# Substitutions in a minibinder for molybdopterin synthase

A tryptophan on a strand lies at the heart of this site on the catalytic subunit of an actinomycete molybdopterin synthase. Around it are a second tryptophan, a histidine-bearing loop and two helical stretches. The binder is a three-helix, 66-residue miniprotein. All structures and binding outcomes here are computed predictions, and none comes from an assay.

Target: MSADIVTGITDEPLDASALISSARRDTCGAVASFIGVVRNHDGGESVDAIEYSCHPSSQQILRDIVSEMRDRPGVHRIVAWHRVGHLGIGEDAMVVAVAAEHRAQAFRAVEAIVEDVKAKLPIWKKQELTDGSHNWSGL

Starting binder: DNILREAKEFARLRLELAAKDEEKYLEVAYNFLRKYFSPEDTKEMIEAYRKHFKRIVREEELRRRR

The two are predicted to dock like this:
């Protein structure tokens, strides 16, 4: 049976607890998750905030990335969201949650999804640095 | 859909070209990003990639030395 999939790109804050909880299924003994969080530093620079920009097709691309995982054995539900716009330190940029029958299936799917998002999702970040300058990351 | 196909092709080229032919990748990246960002922002994004790539290569070289 193919996994139930929910994906999205939003400019609203992510509720990681709610998103992870929504992945639970009575048929699944494991839920694994990843939260991508804005750090106060990157590449030796002190960071105050990040502005995420995305390509107009990013919602469809995220859904396509996740859909490639839907026939993995034992995986029953996948929830994946990415936030765009202005994010402060400690805010969640991305939440992925996978419900699977057993923990290895859940862990492997989460890892694969996160790696594919980083490789394929056309999303870019502008980092606002403590000294008032900026840099770009995520090419 | 042309927009979707173009974005997927750009992601594919990033995976294929970035480590093998930086200058060709940056040319492709400029032409793609310029459709969505100002010339000034696109130029800054390309310069950031150049800086990032040089740092990765240098770190790899230092890791190979003792």
């Amino acid at each position: 049976m193919s996994a139930d999939i929910v994906t999205g790109i939003t400019d609203e804050p992510l509720d990681a607890s709610a998103l992870i909880s929504s992945a639970r299924r009575d048929t699944c003994g494991a839920v694994a998750s990843f939260i991508g969080v804005v750090r106060n530093h990157d590449g030796g620079e002190s960071v105050d905030a990040i502005e995420y920009s995305c390509h107009p097709s990013s919602q469809q691309i995220l859904r396509d990335i996740v859909s490639e995982m839907r026939d993995r054995p034992g995986v029953h539900r996948i929830v994946a969201w990415h936030r765009v716009g202005h994010l402060g330190i400690g805010e969640d940029a991305m939440v992925v949650a996978v419900a699977a029958e057993h923990r290895a299936q859940a862990f492997r799917a989460v890892e694969a999804i996160v790696e594919d998002v980083k490789a394929k999702l056309p999303i870019w970040k502008k980092q606002e640095l403590t000294d008032g300058s900026h840099n770009w990351s995520g090419l | 859909d042309n927009i979707l196909r173009e974005a997927k092709e750009f992601a594919r080229l990033r995976l294929e070209l970035a480590a093998k032919d930086e200058e060709k990748y940056l040319e492709v990246a400029y032409n793609f990003l310029r459709k969505y960002f100002s010339p000034e922002d696109t130029k800054e994004m390309i310069e950031a990639y150049r800086k990032h790539f040089k740092r990765i290569v240098r770190e790899e070289e230092l890791r190979r030395r003792r």

Initially, the binder's first helix lies along the target's helices and His55. Its second helix and the following loop cover target His55 and Trp124, and its third helix reaches target Trp136. Substitutions are always in the binder. Each mutant is built from and compared with the template, the best design so far.

## Leu33Arg, Tyr49His

Q: What happens with Leu33Arg and Tyr49His?

A: Predicted affinity decreases, and the template stays. Leu33, in the second helix, rests against target Trp124, whereas arginine hydrogen-bonds to the backbone of target Leu139. In the third helix, histidine loses Tyr49's contact with Leu139. Binder Ile3 and Phe37 also let go of target His55 and Ser53, respectively. The new bond probably cannot repay the lost packing.

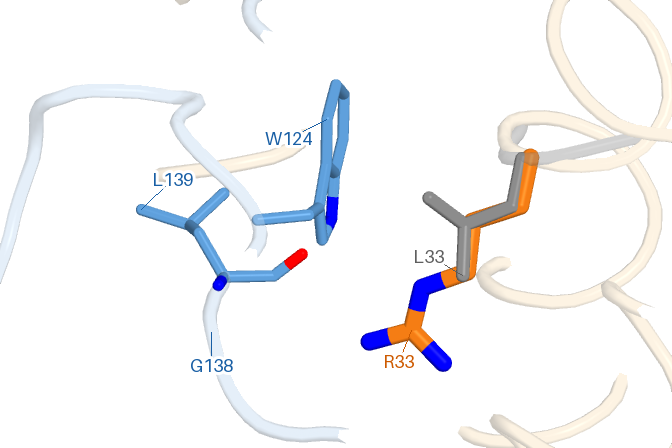
Leu33Arg near target Trp124 and Leu139, with the old side chain gray, the new one orange and target residues blue. The close-ups each come from a single predicted structure, whose polar contacts are dashed; the text follows the consensus of the predictions, so the two can differ.

## Leu15Val, Tyr25Leu, Phe37Trp, Ala48Arg

Q: How do Leu15Val, Tyr25Leu, Phe37Trp and Ala48Arg fare together?

A: The mutant ranks far worse and is dropped. It cannot be placed reliably on the target. In the template, the loop residue Phe37 nestles against target Ser53, Trp124 and Trp136, and Ala48 meets Trp136, so larger side chains may crowd this surface. Leu15 only grazes the target, and Tyr25 has no lasting contact.

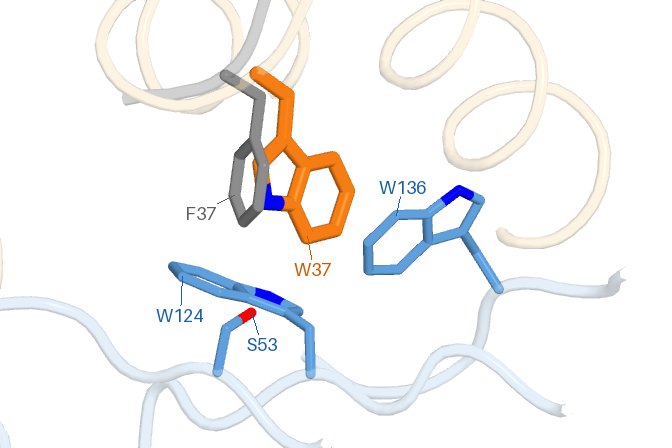
Phe37Trp beside target Ser53, Trp124 and Trp136.

## Leu15Asp, Glu44Gln, Ala48Asp

Q: What is the effect of Leu15Asp, Glu44Gln and Ala48Asp?

A: Predicted affinity is essentially unchanged, so the template stands. In the third helix, Gln44 gives up glutamate's hydrogen bonds to target His134 and Trp136 but leans on Trp136. Asp48 adds a bond to that tryptophan's backbone and touches target Asn135, while Asp15 makes no stable contact. Gains and losses may cancel.

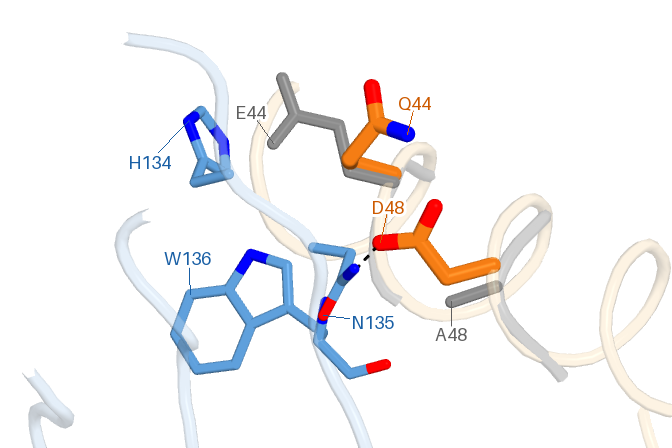
Glu44Gln and Ala48Asp beside target His134, Asn135 and Trp136.

## Ile3Glu, Lys43Arg, Ala48Gly

Q: Where do Ile3Glu, Lys43Arg and Ala48Gly leave the design?

A: The predicted effect is positive, and this mutant becomes the template. Near the start of the first helix, Glu3 meets target Pro56 where isoleucine met His55, and the backbone of binder Leu4 gains a hydrogen bond to target Ser57. Gly48 relinquishes target Trp136, and position 43 stays uninvolved. The first helix may sit better, though no substitution is isolated.

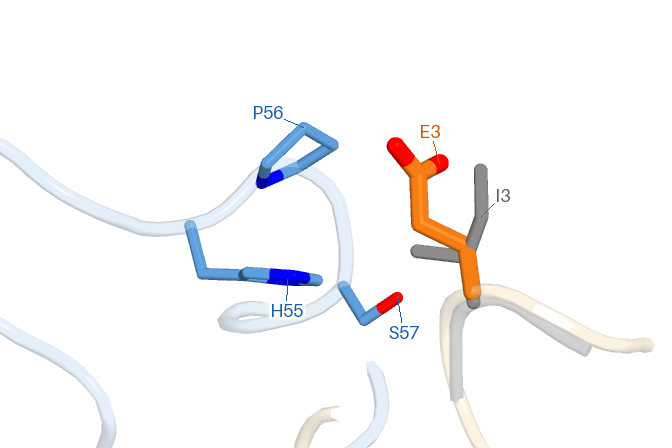
Ile3Glu beside target His55, Pro56 and Ser57.

## Arg14Ala, Leu33Phe, Glu44Asp, Arg63His

Q: What follows from Arg14Ala, Leu33Phe, Glu44Asp and Arg63His?

A: Predicted affinity decreases sharply, and the mutant is set aside. Its binding geometry is uncertain. The template's Arg14 bonds to the backbone of target Leu139, Leu33 touches target Trp124, Glu44 bonds to target His134, and Arg63 forms a salt bridge with target Glu115. The shorter aspartate might fall short of His134, but any of these changes could matter.

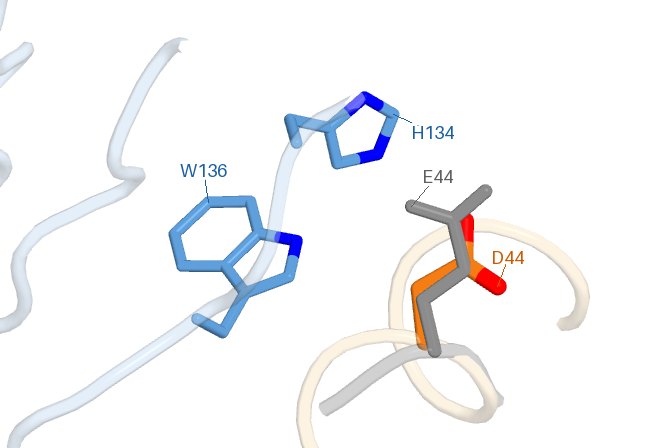
Glu44Asp, laid onto the template's pose, near target His134 and Trp136.

## Leu15Gln, Glu40Lys, His52Gln, Leu62Glu

Q: How does a mutant with Leu15Gln, Glu40Lys, His52Gln and Leu62Glu rank?

A: It ranks far better and is the new template. Gln15, like leucine, only brushes target Ala119 and Lys120. Lys40 just reaches target His134, and positions 52 and 62 remain out of contact. Elsewhere, binder Glu44 settles against target Trp136, Tyr49 meets target Trp124, and Arg14 switches its backbone partner from target Leu139 to Ala119. Leu4's bond to target Ser57 and Tyr36's contact with target Pro56 lapse. The substituted residues' own contacts do not explain so large a gain.

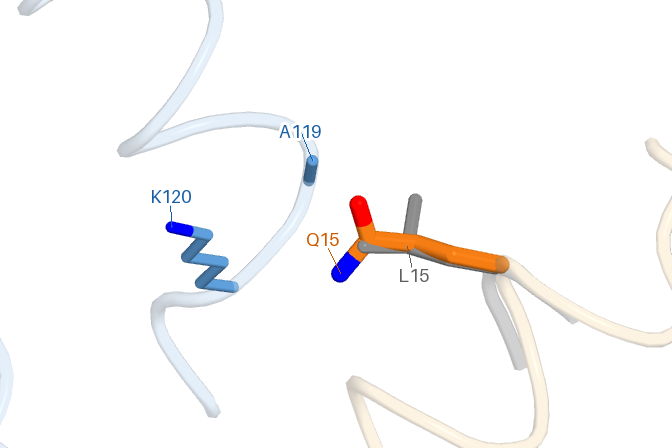
Leu15Gln beside target Ala119 and Lys120.

## Arg14Met, Tyr36His, Phe37Leu

Q: What do Arg14Met, Tyr36His and Phe37Leu do?

A: They are predicted to diminish binding greatly and are not kept. No dependable complex emerges. In the template, Tyr36 both touches and hydrogen-bonds to target His55, while Phe37 spans target Ser53 and both tryptophans. Smaller side chains may leave gaps there. Methionine also cannot make Arg14's bond to target Ala119, and its share is unresolved here.

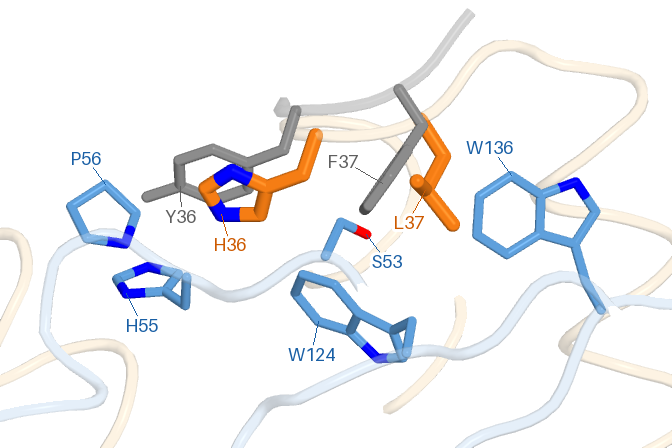
Tyr36His and Phe37Leu near target His55, Trp124 and Trp136.

## Leu4Met, Leu33Met, Phe37Trp

Q: What comes of Leu4Met, Leu33Met and Phe37Trp?

A: The predicted effect is strongly negative, leaving the template in place. Met4 keeps leucine's contacts with target Ser57, Gln60 and Ile61 and adds a backbone bond to Ser57. Met33 and Trp37 retain their predecessors' partners. However, binder Glu3 leaves target Pro56, and Tyr49 leaves target Trp124. These modest losses hardly explain the drop, which may reflect a poorer fit to the same partners.

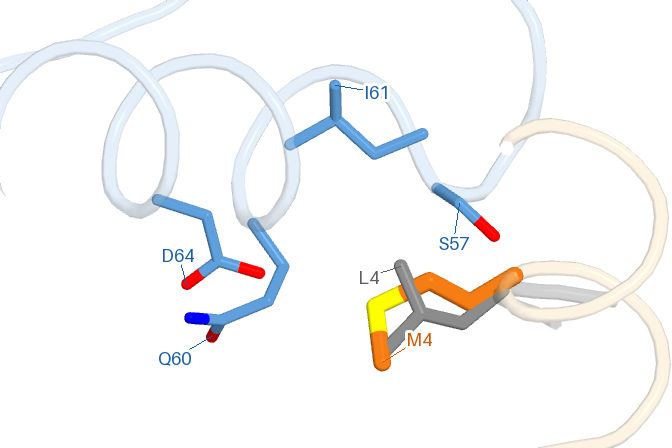
Leu4Met beside target Ser57, Gln60 and Ile61.

## Tyr36Lys, Phe37Tyr, Lys40Phe

Q: How does predicted binding respond to Tyr36Lys, Phe37Tyr and Lys40Phe?

A: Predicted affinity decreases steeply, and the mutant is discarded. The modelled placement is unreliable. Lysine removes the ring that Tyr36 lays against target His55, and Tyr37 brings a hydroxyl to the target's tryptophans, where it may lack room or a partner. Phe40 replaces a lysine that only skims target His134.

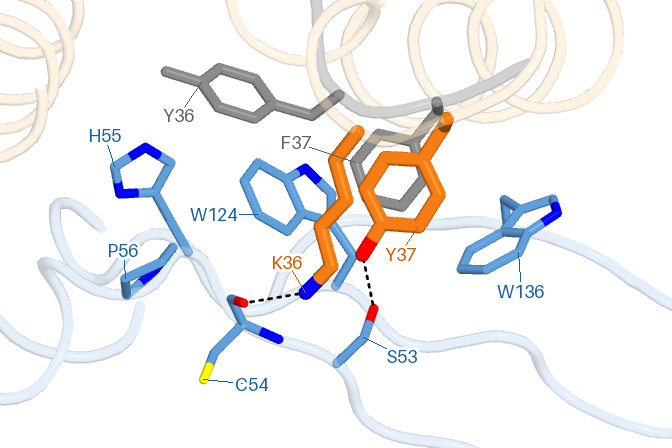
Phe37Tyr and Tyr36Lys near target His55, Trp124 and Trp136.

## Leu4Thr, Ala7Gln

Q: What about Leu4Thr and Ala7Gln in the first helix?

A: This pair ranks far worse and is not retained. Its position on the target is unresolved. Threonine is shorter and more polar than Leu4, so it may cover target Ile61 poorly. Glutamine needs more space than Ala7, which sits directly against target His55.

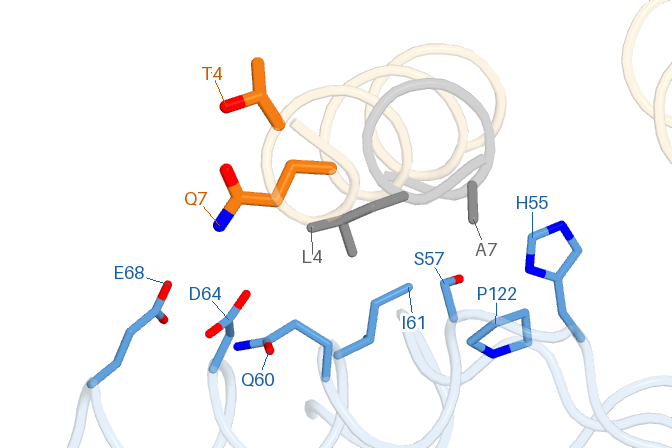
Ala7Gln and Leu4Thr, laid onto the template's pose, near target His55, Ser57 and Ile61.

## Asp41Glu, Met45Trp

Q: And Asp41Glu with Met45Trp in the third helix?

A: The predicted effect is heavily negative, so the template remains. The mutant has no well-defined binding mode. Asp41 lies against target Trp136, and the flexible Met45 contacts both Trp124 and Trp136. A rigid, bulky indole may not fit there, although the longer acid could also contribute.

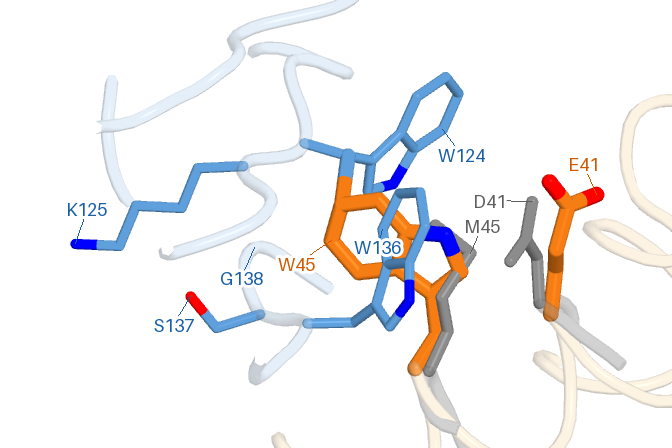
Met45Trp and Asp41Glu near target Trp124 and Trp136.

## Arg14Met, Ile46Val

Q: What results from pairing Arg14Met with Ile46Val?

A: The pair is predicted to boost binding and is carried forward as the template. Met14, in the first helix, gives up arginine's bond to the backbone of target Ala119 and holds no persistent contact. Position 46 stays off the interface. Meanwhile, binder Gln15 settles onto Ala119, and Leu4 regains its backbone bond to target Ser57. Arginine's bond appears dispensable, suggesting that the earlier mutant containing Arg14Met suffered from its changes at 36 and 37.

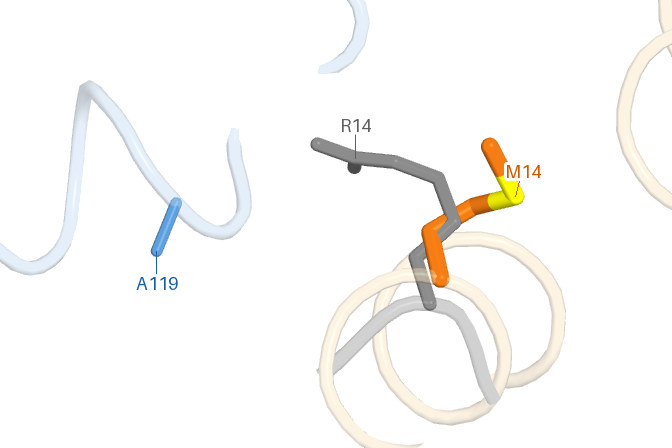
Arg14Met near target Ala119.

## Gln15Tyr, Leu33Tyr, Glu44Gly, Gly48Asn

Q: How do Gln15Tyr, Leu33Tyr, Glu44Gly and Gly48Asn perform?

A: The mutant ranks far worse and is abandoned. Its docking is too uncertain to read. Tyrosines add bulk where Gln15 meets target Ala119 and Leu33 meets target Trp124. Glycine removes Glu44's contacts with target His134 and Trp136 and may loosen the helix. Asn48 replaces a glycine that scarcely reaches Trp136. The cause cannot be singled out.

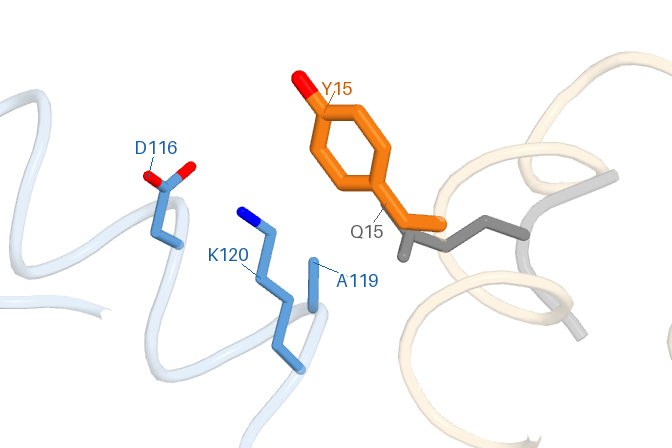
Gln15Tyr near target Asp116, Ala119 and Lys120.

## Glu3Arg, Ala7Glu, Ala11Arg

Q: What happens when the first helix takes Glu3Arg, Ala7Glu and Ala11Arg?

A: Predicted affinity decreases greatly, and the template is unchanged. Arg3 still touches target Pro56. Glu7 reaches beyond target His55 to Ile61 and Pro122, and Arg11 adds bonds to the backbone of target Ala119 and Lys120. Yet binder Leu4 loses target Gln60 and its Ser57 bond, and Lys8 loses target Ile61. Long side chains replacing the alanines may wedge the helix out of position.

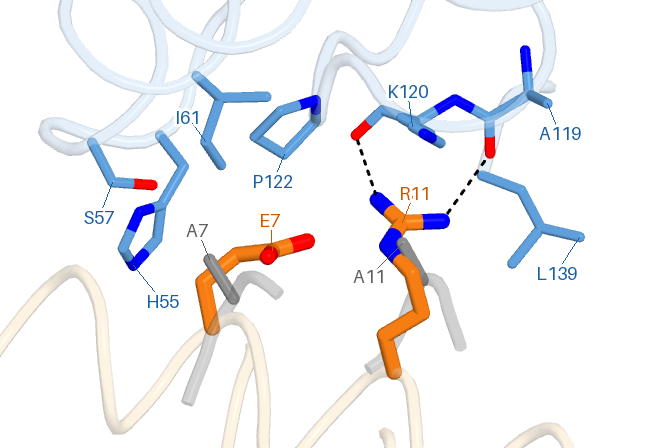
Ala7Glu and Ala11Arg among target His55, Ile61, Ala119, Lys120 and Pro122.

## Ala7Arg, Tyr36Gln, Glu44Lys

Q: What is predicted for Ala7Arg, Tyr36Gln and Glu44Lys?

A: They are predicted to diminish binding severely and are left behind. No trustworthy arrangement is found. Ala7 and Tyr36 both contact target His55, so arginine may crowd it while glutamine withdraws an aromatic partner. Lysine reverses the charge of Glu44, which hydrogen-bonds to target His134.

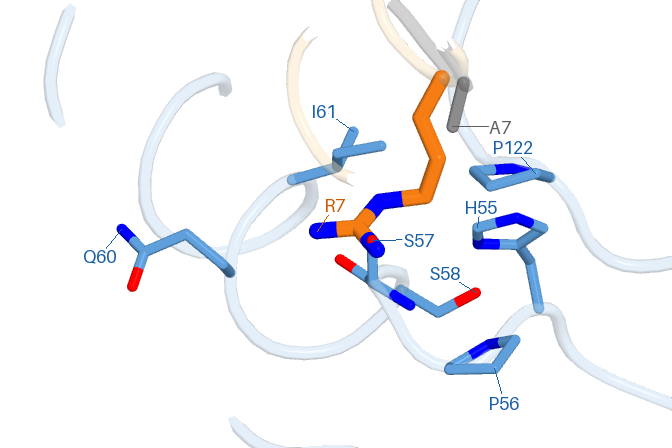
Ala7Arg, laid onto the template's pose, near target His55, Ile61 and Pro122.

## Glu3Ala, Phe32Glu, Met45Ser

Q: How does the design fare with Glu3Ala, Phe32Glu and Met45Ser?

A: The predicted effect is sharply negative, and the template holds. The complex cannot be modelled with confidence. Phe32, in the second helix, bridges target His55 and Trp124, and Met45 spans both target tryptophans. A charged glutamate and a small serine probably cover these rings poorly. Alanine also shortens the side chain facing target Pro56.

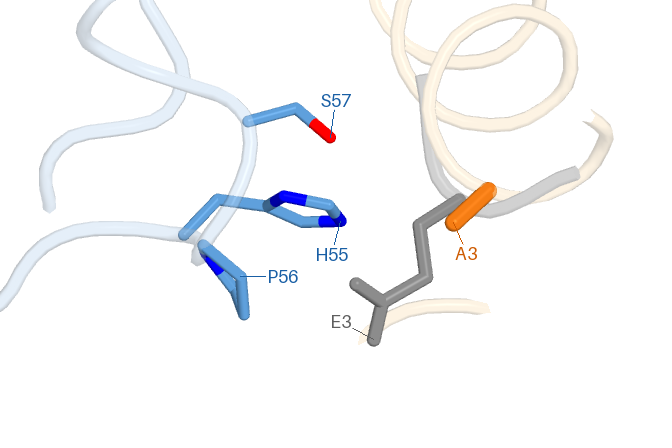
Glu3Ala beside target His55, Pro56 and Ser57.

## Phe32Gln, Lys40Trp, Met45Leu

Q: Where does a mutant with Phe32Gln, Lys40Trp and Met45Leu rank?

A: It ranks far worse and is passed over. Its orientation on the target is uncertain. Glutamine is uncharged but still lacks the ring that Phe32 presents to target His55 and Trp124. Leucine stays hydrophobic, though its branching may suit the target's tryptophans less than Met45 does. Trp40 adds bulk near target His134.

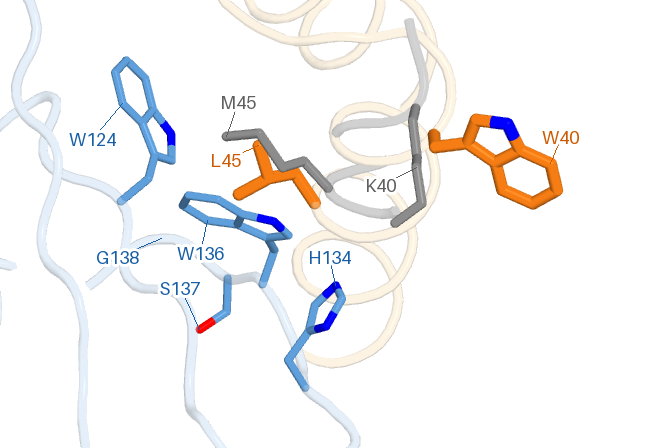
Met45Leu and Lys40Trp near target Trp124, His134 and Trp136.

## Ala11Phe, Leu33Phe, Glu44Gln, Glu59Leu

Q: What do Ala11Phe, Leu33Phe, Glu44Gln and Glu59Leu bring?

A: Predicted affinity decreases by a wide margin, and the template is kept. Phe11 extends past target Lys120 to Leu121 and Pro122, but binder Leu4, Lys8 and Gln15 lose their links to target Ser57, Ile61 and Ala119, respectively. Phe33 stays on target Trp124, Gln44 trades target His134 for a bond to Trp136, and position 59 remains uninvolved. Since Glu44Gln appeared in a neutral mutant, displacement of the first helix is a plausible cause.

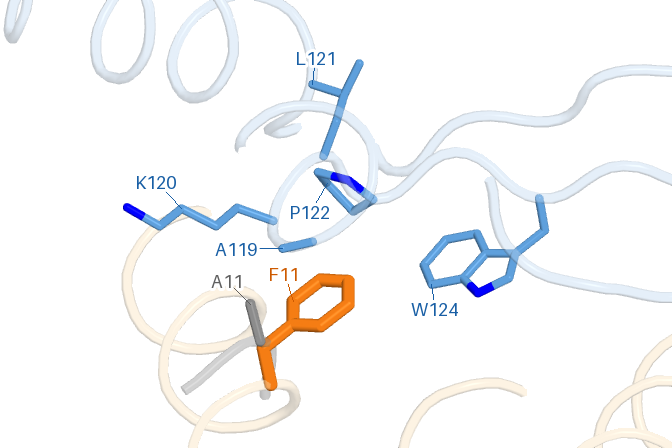
Ala11Phe beside target Lys120, Leu121 and Pro122.

## What this target wants

The best design is the template produced by Arg14Met and Ile46Val. It also carries Ile3Glu, Leu15Gln, Glu40Lys, Lys43Arg, Ala48Gly, His52Gln and Leu62Glu. It ranks far better than the start, with a confidently predicted interface.

Final binder: DNELREAKEFARLMQELAAKDEEKYLEVAYNFLRKYFSPKDTREMVEGYRKQFKRIVREEEERRRR

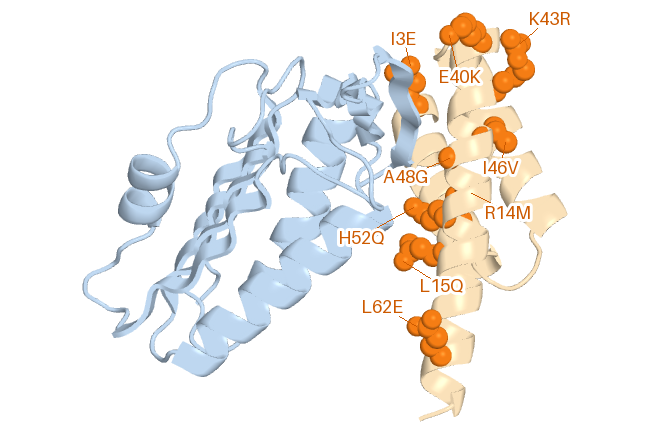
The final complex, with the target pale blue, the binder pale orange and side chains that differ from the start as orange spheres.

The predictions favor a hydrophobic cover for the target's rings. Binder Phe32, Leu33, Phe37, Met45 and Tyr49 gather around target Trp124, with Tyr49 also hydrogen-bonding to it. Phe32 and Tyr36 supply aromatic partners for target His55, and Tyr36 adds a hydrogen bond. Asp41, Glu44 and Met45 line target Trp136, with Glu44 bonded to His134.

Along the first helix, they favor leucine at 4 against target Ile61, lysine at 8 for a salt bridge with target Asp64, and small alanines at 7 and 11. The gains come with changes at the rim or away from the interface.

The predictions disfavor enlarging those alanines, even when that adds contacts, and reshaping or adding polarity to binder positions 32, 33, 36, 37 and 45. Every mutant altering one of these ranks worse, though always with several substitutions at once, so the preference at any single position remains an inference.